Student: The target is bifunctional isochorismate lyase / aryl carrier protein, possibly just one domain of it: MKPQKWTLEQIQQAVAEQLKIESNEIQDDDNLLLLGLDSVSLMTLVGQWRDAGANIEFQDLIEEPTLRDWLQRLND

The starting antibody Fv is: VH: QITLKESGPTLVKPTQTLTLTCTVSGFSLTSYVVHWIRQPPGKALEWLGVITSRGIKLYNAAFMSRLTITKDNSKNQVVLTMNNMDPVDTATYYCARSTVKDSYLDYWGQGTLVTVSS VL: DIQMTQSPSSLSASVGDRVTITCKASQDVYKFLAWYQQKPGKAPKLLIYDASKRFTGVPDRFSGSGYGTDFTFTISSLQPEDIATYFCQQYLFGSQTFGQGTKLEIK

Backbone model:
Amino acid sequence: MKPQKWTLEQIQQAVAEQLKIESNEIQDDDNLLLLGLDSVSLMTLVGQWRDAGANIEFQDLIEEPTLRDWLQRLND
Amino acid sequence: QITLKESGPTLVKPTQTLTLTCTVSGFSLTSYVVHWIRQPPGKALEWLGVITSRGIKLYNAAFMSRLTITKDNSKNQVVLTMNNMDPVDTATYYCARSTVKDSYLDYWGQGTLVTVSS
Amino acid sequence: DIQMTQSPSSLSASVGDRVTITCKASQDVYKFLAWYQQKPGKAPKLLIYDASKRFTGVPDRFSGSGYGTDFTFTISSLQPEDIATYFCQQYLFGSQTFGQGTKLEIK
Repeated sequence: MKPQKWTLEQIQQAVAEQLKIESNEIQDDDNLLLLGLDSVSLMTLVGQWRDAGANIEFQDLIEEPTLRDWLQRLND
Repeated sequence: QITLKESGPTLVKPTQTLTLTCTVSGFSLTSYVVHWIRQPPGKALEWLGVITSRGIKLYNAAFMSRLTITKDNSKNQVVLTMNNMDPVDTATYYCARSTVKDSYLDYWGQGTLVTVSS
Repeated sequence: DIQMTQSPSSLSASVGDRVTITCKASQDVYKFLAWYQQKPGKAPKLLIYDASKRFTGVPDRFSGSGYGTDFTFTISSLQPEDIATYFCQQYLFGSQTFGQGTKLEIK
């Protein structure tokens, strides 16, 4: 099956659900860990995205913890 | 010039509520993030919490039952409220900023010593 | 919480000496480690961020290295004005923690 291409809105909404905030409260360059993503929330997102075909690891997401960078990494 | 300045009472009685105001200049609270940190005399710094540029709040779990952080973007003010003060809360209180992306603390206020005693 | 442990807790060195301070994290903090200088009665000043990057205006004699759990802060040639307490800080997750500090004196 071909990898699904993620959109910024999809990533933003997934993060917003973990943080229990509205998706429009997250900017592309916000530090998502500073907004309150903890290790459990982040591992949940990694698991969901790997199940959907992403080739990413936990470390990839914390190196530059922004929607902009995550969009690029998920679509590699 | 980037500045942050803490103001408020320097003496508080046990059980009272502390309210401190951080007034900022040289940057916008809609573009930067403000943190509160304290330092008990002769001890390590303790991070208390943060309010993000968009108003999201995150508190240190050890203090979250007693803390509220708010801001007024138009007044360039971030306010710390801490309920039920105790002598162990005697410390110098700092506000400091970070960018929205990079959460290390690049500019700090001078700090204000708050003494909690009867 | 991620605990930050500094070594040594205090140290005395001569002008011109190379000074090394270490910081250990209780879990992987990757590159998210900063170093601060605090002089008596003053707020901390940021020296190093992302483990190894000097903040604007910080002299070349200050440097940092490390990744993960073990970090080193170095002053290559100690100057009289470097008398201070030095702190490490992790900022991996929103809840941030500081080392207990290293008091540096000149003998």

Where do they meet?

Tutor: The antibody covers target L33, L34, L35 and I62, hydrophobic residues bordered by polar Q27, N31 and Q59 and acidic D38 and E64. Binder residues are labelled heavy or light, and numbering is sequential along each chain. All structures and outcomes here are computed, not measured.

Student: The first trial is heavy I56V/L58R in CDR-H2, where the isoleucine rests on target L35 and the leucine on target G36. Is that a gain or a loss for binding?

Tutor: A predicted gain, and it becomes the running best. Heavy V56 contacts target E25 and L35, heavy R58 spans target L35 and G36, and heavy S53 gains a hydrogen bond to target Q27. The loop may sit better, though this trial cannot separate the mutations.

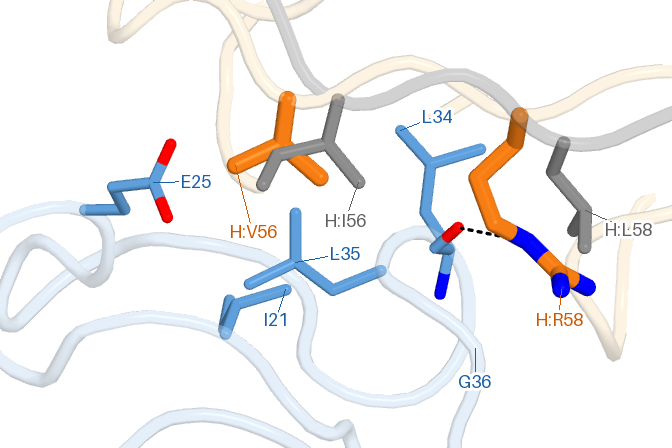
Heavy I56V/L58R near target E25, L35 and G36, with old side chains gray, new ones orange and target residues blue. Here and below, any dashes link polar atoms that lie close in one sampled model; a bond that most other predictions lack is treated as absent in the text.

Student: Heavy R58L restores leucine where arginine lies across target L35 and G36. How does it compare with the running best?

Tutor: It is predicted to bind worse. Leucine keeps only target G36, and salt bridges to target E64 and D69 disappear elsewhere. Arginine therefore seems to contribute in its own right, perhaps through its reach.

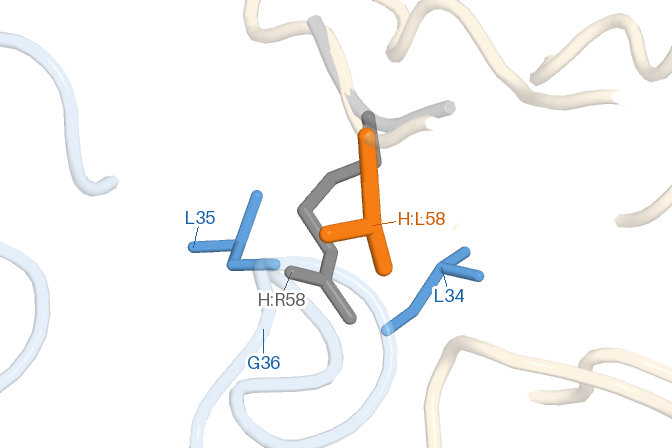
Heavy R58L beside target L34, L35 and G36.

Student: Heavy R58K puts lysine over the same target residues. Upgrade or downgrade?

Tutor: A downgrade, as modelled. Lysine only grazes target L34 and G36, and neighboring contacts with target E25 and Q27 are lost. Positive charge alone appears insufficient; arginine's broad, flat tip may matter.

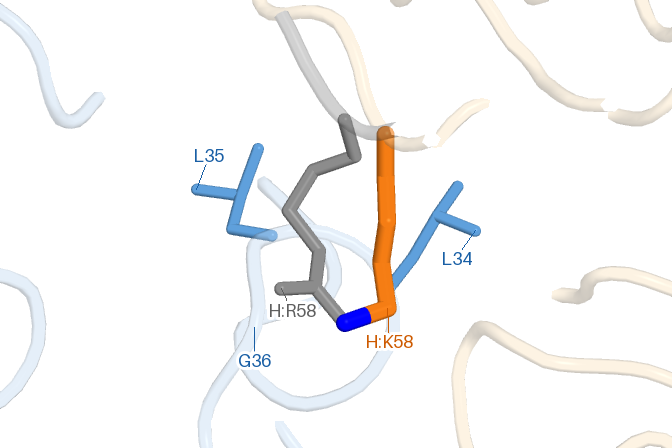
Heavy R58K beside target L34, L35 and G36.

Student: In CDR-H3, heavy V100 touches target D29 and D30 and shares a backbone hydrogen bond with target N31. Which binds more tightly, heavy V100H or the running best?

Tutor: The running best, by prediction. Histidine keeps those contacts and hydrogen-bonds to target D29, but heavy K101 loses its salt bridge to target E64. The ring may gain its bond by unsettling its neighbor.

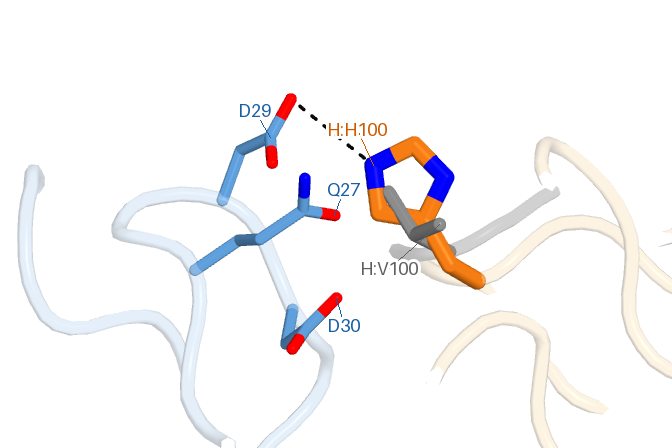
Heavy V100H near target Q27, D29 and D30.

Student: Heavy V50 in CDR-H2 brushes target L34, and heavy S103 in CDR-H3 brushes target N31 and L34. Is heavy V50Y/S103N a gain or a loss?

Tutor: A predicted loss. Both new residues contact target L34, with tyrosine hydrogen-bonding to its backbone and asparagine to target N31. However, CDR-H2 gives up contacts with target E25, Q27 and L35. Added bulk at either position may displace that loop.

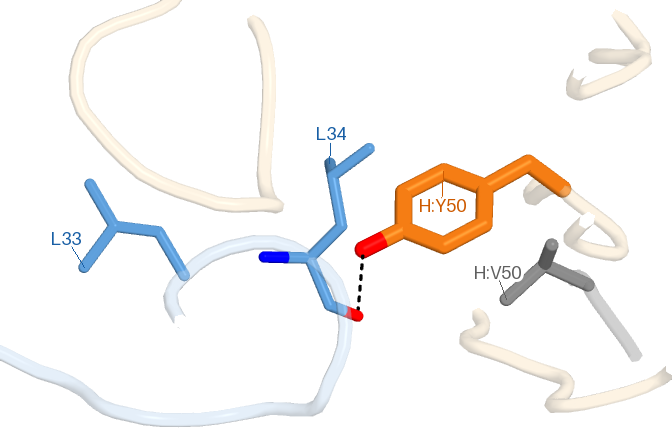
Heavy V50Y beside target L33 and L34.

Student: Heavy R54 in CDR-H2 lies against target E25 and Q27. Following heavy R54H, how does binding compare?

Tutor: It is predicted to be comparable, so the running best stays. Histidine retains target Q27 but not E25, suggesting that this particular E25 contact contributes little.

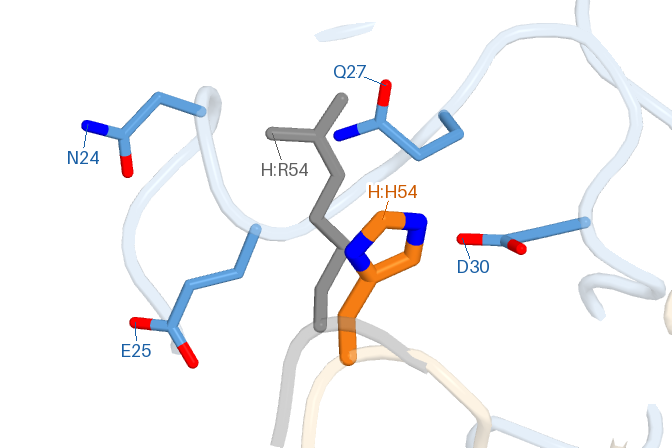
Heavy R54H near target N24, E25 and Q27.

Student: Heavy V33 in CDR-H1 only skims target L34 in the running best. Is heavy V33L an upgrade or a downgrade?

Tutor: A computed downgrade. Leucine settles against target L34, while heavy T52 loses target L35. Its differently branched shape may improve one contact at the expense of the next.

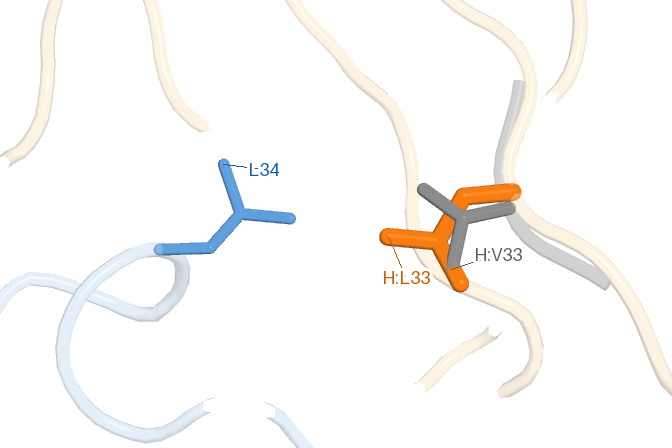
Heavy V33L beside target L34.

Student: Heavy T52D/V100T changes the CDR-H2 threonine on target L35 and the valine along target D29, D30 and N31. Which binds more tightly, this variant or the running best?

Tutor: The running best, by a wide predicted margin. The variant cannot be placed reliably, so its contacts are unknown. Aspartate plausibly suits neither a leucine partner nor acidic surroundings, but neither mutation is tried alone.

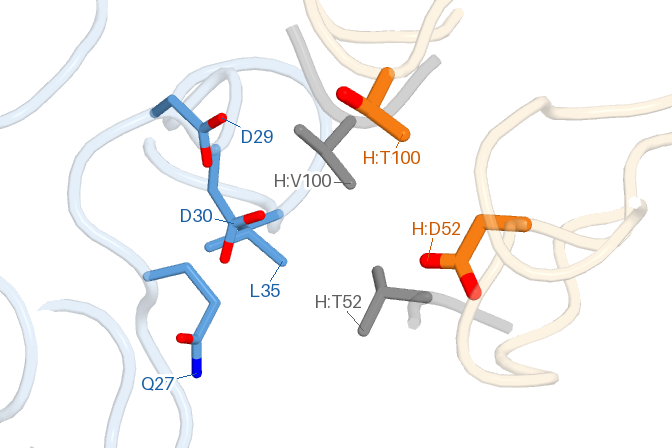
Heavy T52D/V100T near target Q27, D29, D30 and L35.

Student: Light L92 in CDR-L3 rests on target I62. Is light L92H a gain or a loss?

Tutor: A large predicted loss. Histidine still touches target I62, while heavy K101 loses its salt bridge to target D69. A polar ring may suit isoleucine poorly, though the contacts hardly explain so large a drop.

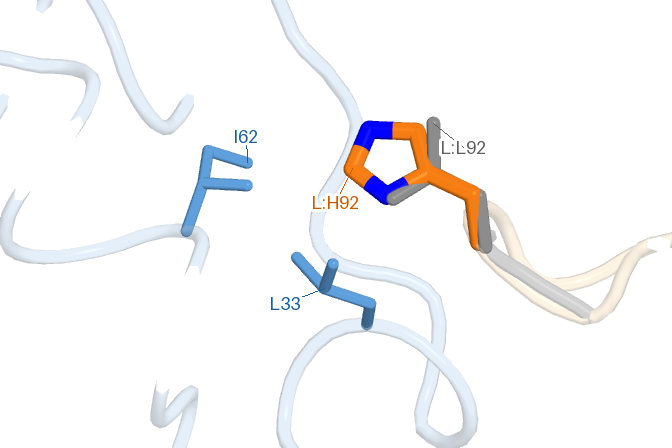
Light L92H beside target L33 and I62.

Student: Heavy V56I/V100I enlarges two valines, one on target E25 and L35, the other along target D29, D30 and N31. How does it compare with the running best?

Tutor: It is expected to bind worse. Heavy I56 keeps only target L35, and heavy I100 only target D29, losing the backbone bond to target N31. Space may be tight at either position.

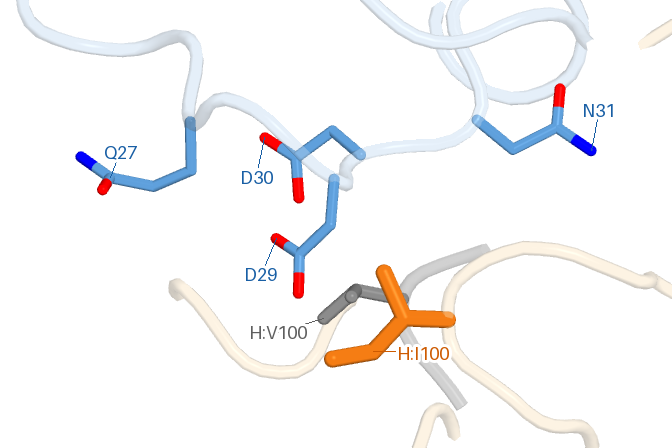
Heavy V100I near target D29, D30 and N31.

Student: Light K31 in CDR-L1 forms a salt bridge with target E64. Is light K31S an upgrade or a downgrade?

Tutor: A predicted downgrade. Serine finds no lasting contact, and heavy CDR-H2 loses contacts too. A short, neutral side chain probably cannot replace lysine's reach and charge at this acidic edge.

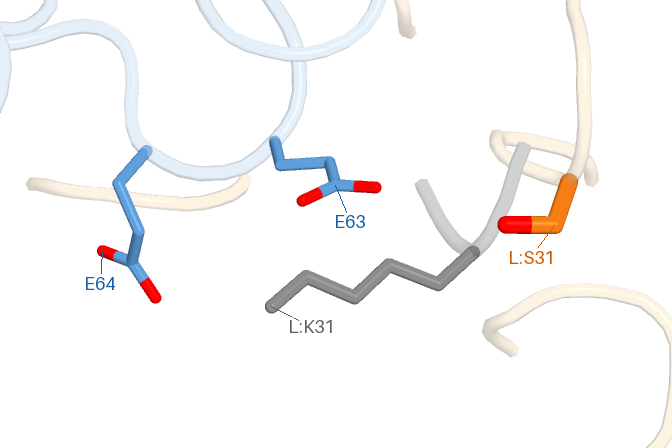
Light K31S near target E63 and E64.

Student: Light F93 in CDR-L3 sits against target L33, D38 and I62. Which binds more tightly, light F93K or the running best?

Tutor: The running best is predicted to bind far more tightly. No dependable arrangement emerges for the variant. Despite nearby target D38, a flexible, charged chain likely substitutes poorly for a ring spanning hydrophobic residues.

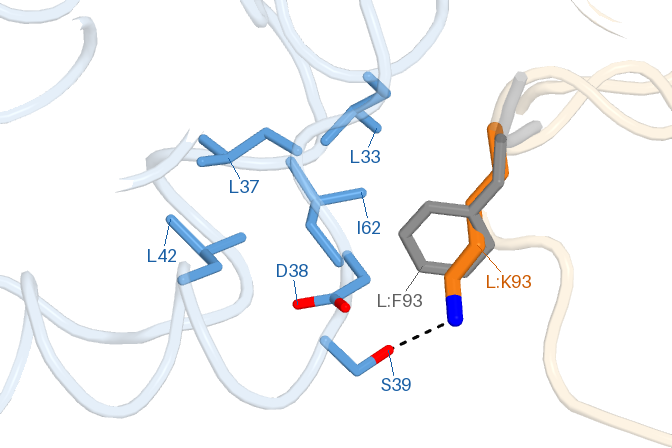
Light F93K among target L33, D38 and I62.

Student: Heavy R58 covers target L35 and G36, and light Y30 in CDR-L1 touches target Q59 and I62. Is heavy R58Y/light Y30M a gain or a loss?

Tutor: A large loss, as computed. Both positions keep their partners, and methionine adds target E63, but salt bridges from heavy K101 to target D69 and light K31 to target E64 vanish. Earlier trials make losing the arginine a suspect; methionine's share is unknown.

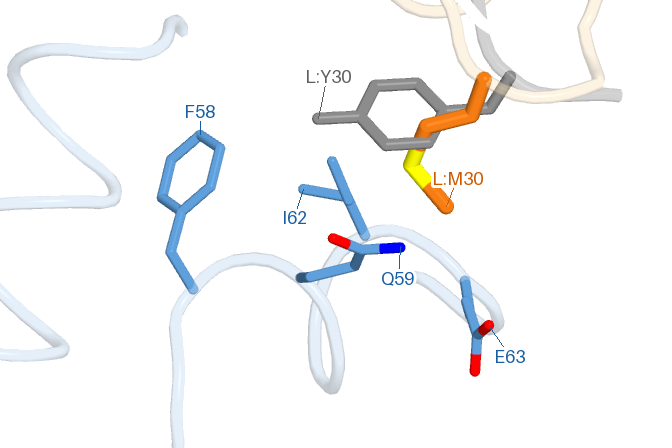
Light Y30M near target Q59, I62 and E63.

Student: Heavy K101 in CDR-H3 forms salt bridges with target E64 and D69, touches target T66, and makes a backbone hydrogen bond to target N31. Following heavy K101R, how does binding compare?

Tutor: It is predicted to be better, and this becomes the running best. Arginine keeps all those interactions and adds a hydrogen bond to target T66. Its guanidinium group can probably serve several neighboring oxygens more readily than lysine's single amine.

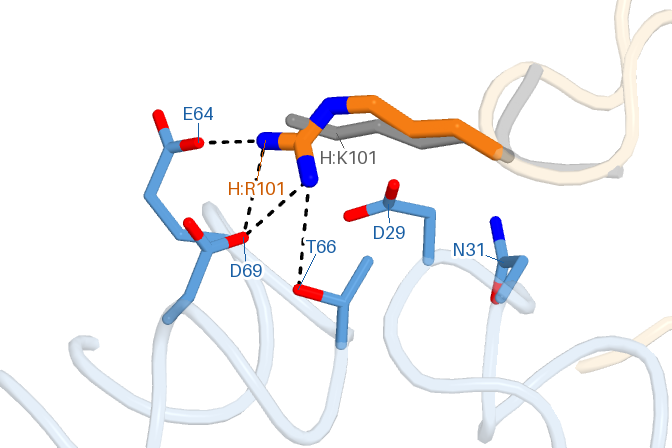
Heavy K101R among target N31, E64, T66 and D69.

Student: Heavy V33I returns to the valine skimming target L34. Upgrade or downgrade?

Tutor: Neither; a sideways move in the predictions, so valine stays. Isoleucine also just grazes target L34. Unlike leucine, it shares valine's branching near the backbone, which may explain why it is tolerated.

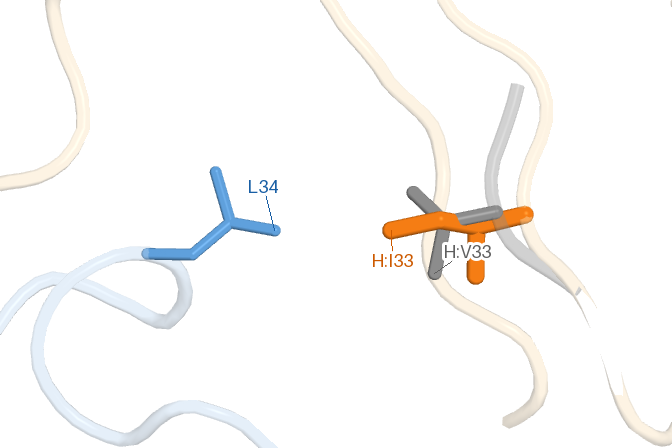
Heavy V33I beside target L34.

Student: Heavy R58I/light F32W replaces the arginine on target L35 and G36 and a CDR-L1 phenylalanine on target I62 and E63. Which binds more tightly, this variant or the running best?

Tutor: The predictions strongly favor the running best. Tryptophan adds target P65 and a hydrogen bond to the backbone of target I62, but isoleucine misses target G36, and light K31 loses its salt bridge. Removing arginine may again be costly, so tryptophan cannot be judged alone.

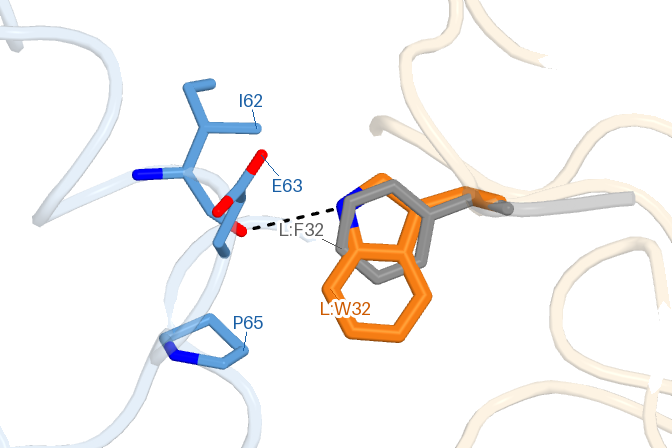
Light F32W beside target I62, E63 and P65.

Student: Light G94 in CDR-L3 now only brushes target L33 and L34. Is light G94A a gain or a loss?

Tutor: A predicted gain, carried forward as the running best. Alanine contacts target L34 and restores the starting design's backbone hydrogen bond with target L33. Heavy V33 and V50 also close onto target L34, and heavy R58 hydrogen-bonds to the backbone of target L35. The methyl group may fill a small gap while steadying the loop.

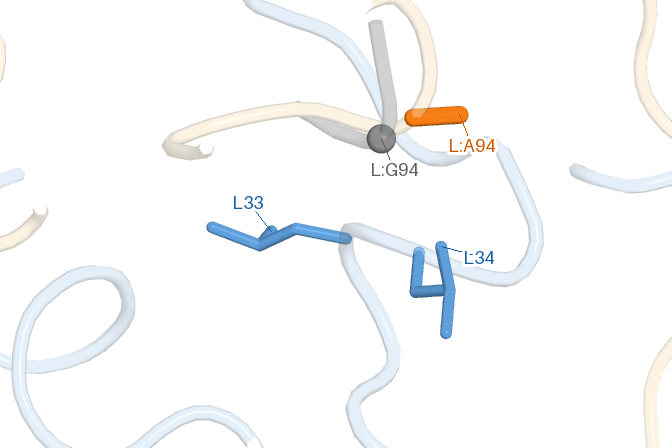
Light G94A beside target L33 and L34.

Student: Heavy R101K/light F93A changes the arginine engaging target N31, E64, T66 and D69, and the ring on target L33, D38 and I62. How does it compare with the running best?

Tutor: It is modelled to bind worse. Lysine misses target D69, light A93 has no stable contact, and light A94 loses its backbone bond. Lysine already trails arginine here, so the missing ring's cost is plausible but not isolated.

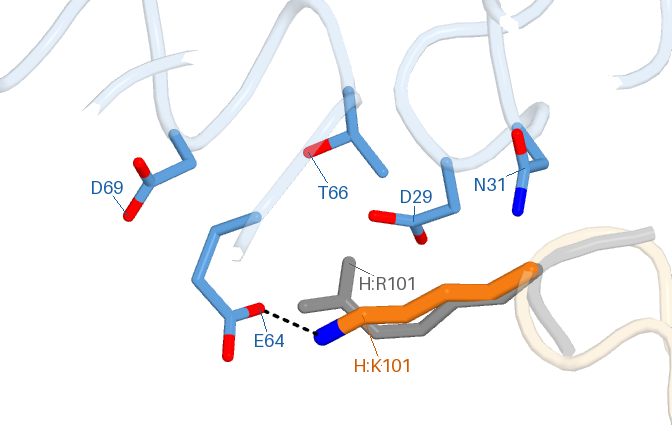
Heavy R101K among target N31, E64, T66 and D69.

Student: Which design is best overall?

Tutor: The one carrying heavy I56V/L58R/K101R and light G94A. It is predicted to bind far better than the start, with a confidently modelled interface.

Its sequence is: VH: QITLKESGPTLVKPTQTLTLTCTVSGFSLTSYVVHWIRQPPGKALEWLGVITSRGVKRYNAAFMSRLTITKDNSKNQVVLTMNNMDPVDTATYYCARSTVRDSYLDYWGQGTLVTVSS VL: DIQMTQSPSSLSASVGDRVTITCKASQDVYKFLAWYQQKPGKAPKLLIYDASKRFTGVPDRFSGSGYGTDFTFTISSLQPEDIATYFCQQYLFASQTFGQGTKLEIK

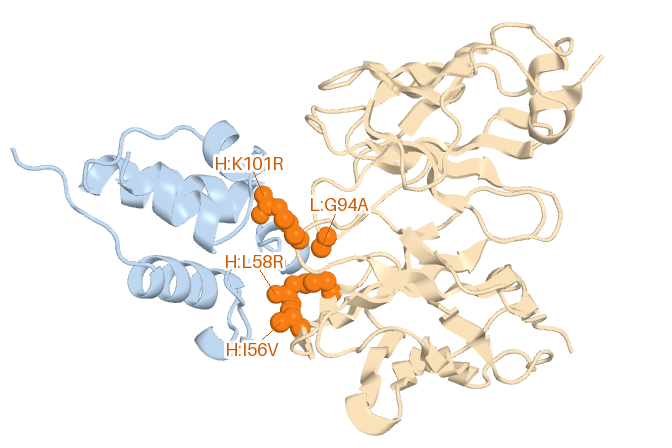
The whole final complex, with the target pale blue, the binder pale orange and side chains differing from the start as orange spheres.

Student: What does this target want from a binder?

Tutor: The predictions favor a snug hydrophobic center with positive charge at its acidic edge. Around target L33 and I62, that means aromatic light F93 and nonpolar light L92. Target L34 suits compact partners: light A94, heavy V50, and valine or isoleucine at heavy 33. Along target L35 and G36, arginine is preferred at heavy 58, with small heavy T52 and V56 alongside. Heavy R101 pairs with target E64 and D69, light K31 supports it at target E64, and heavy V100 holds a backbone bond to target N31.

The predictions disfavor histidine at light 92, lysine at light 93, removing the charge at light 31, and enlarging heavy 100. They also caution against adding bulk just to make a new hydrogen bond, since such variants lose established contacts elsewhere.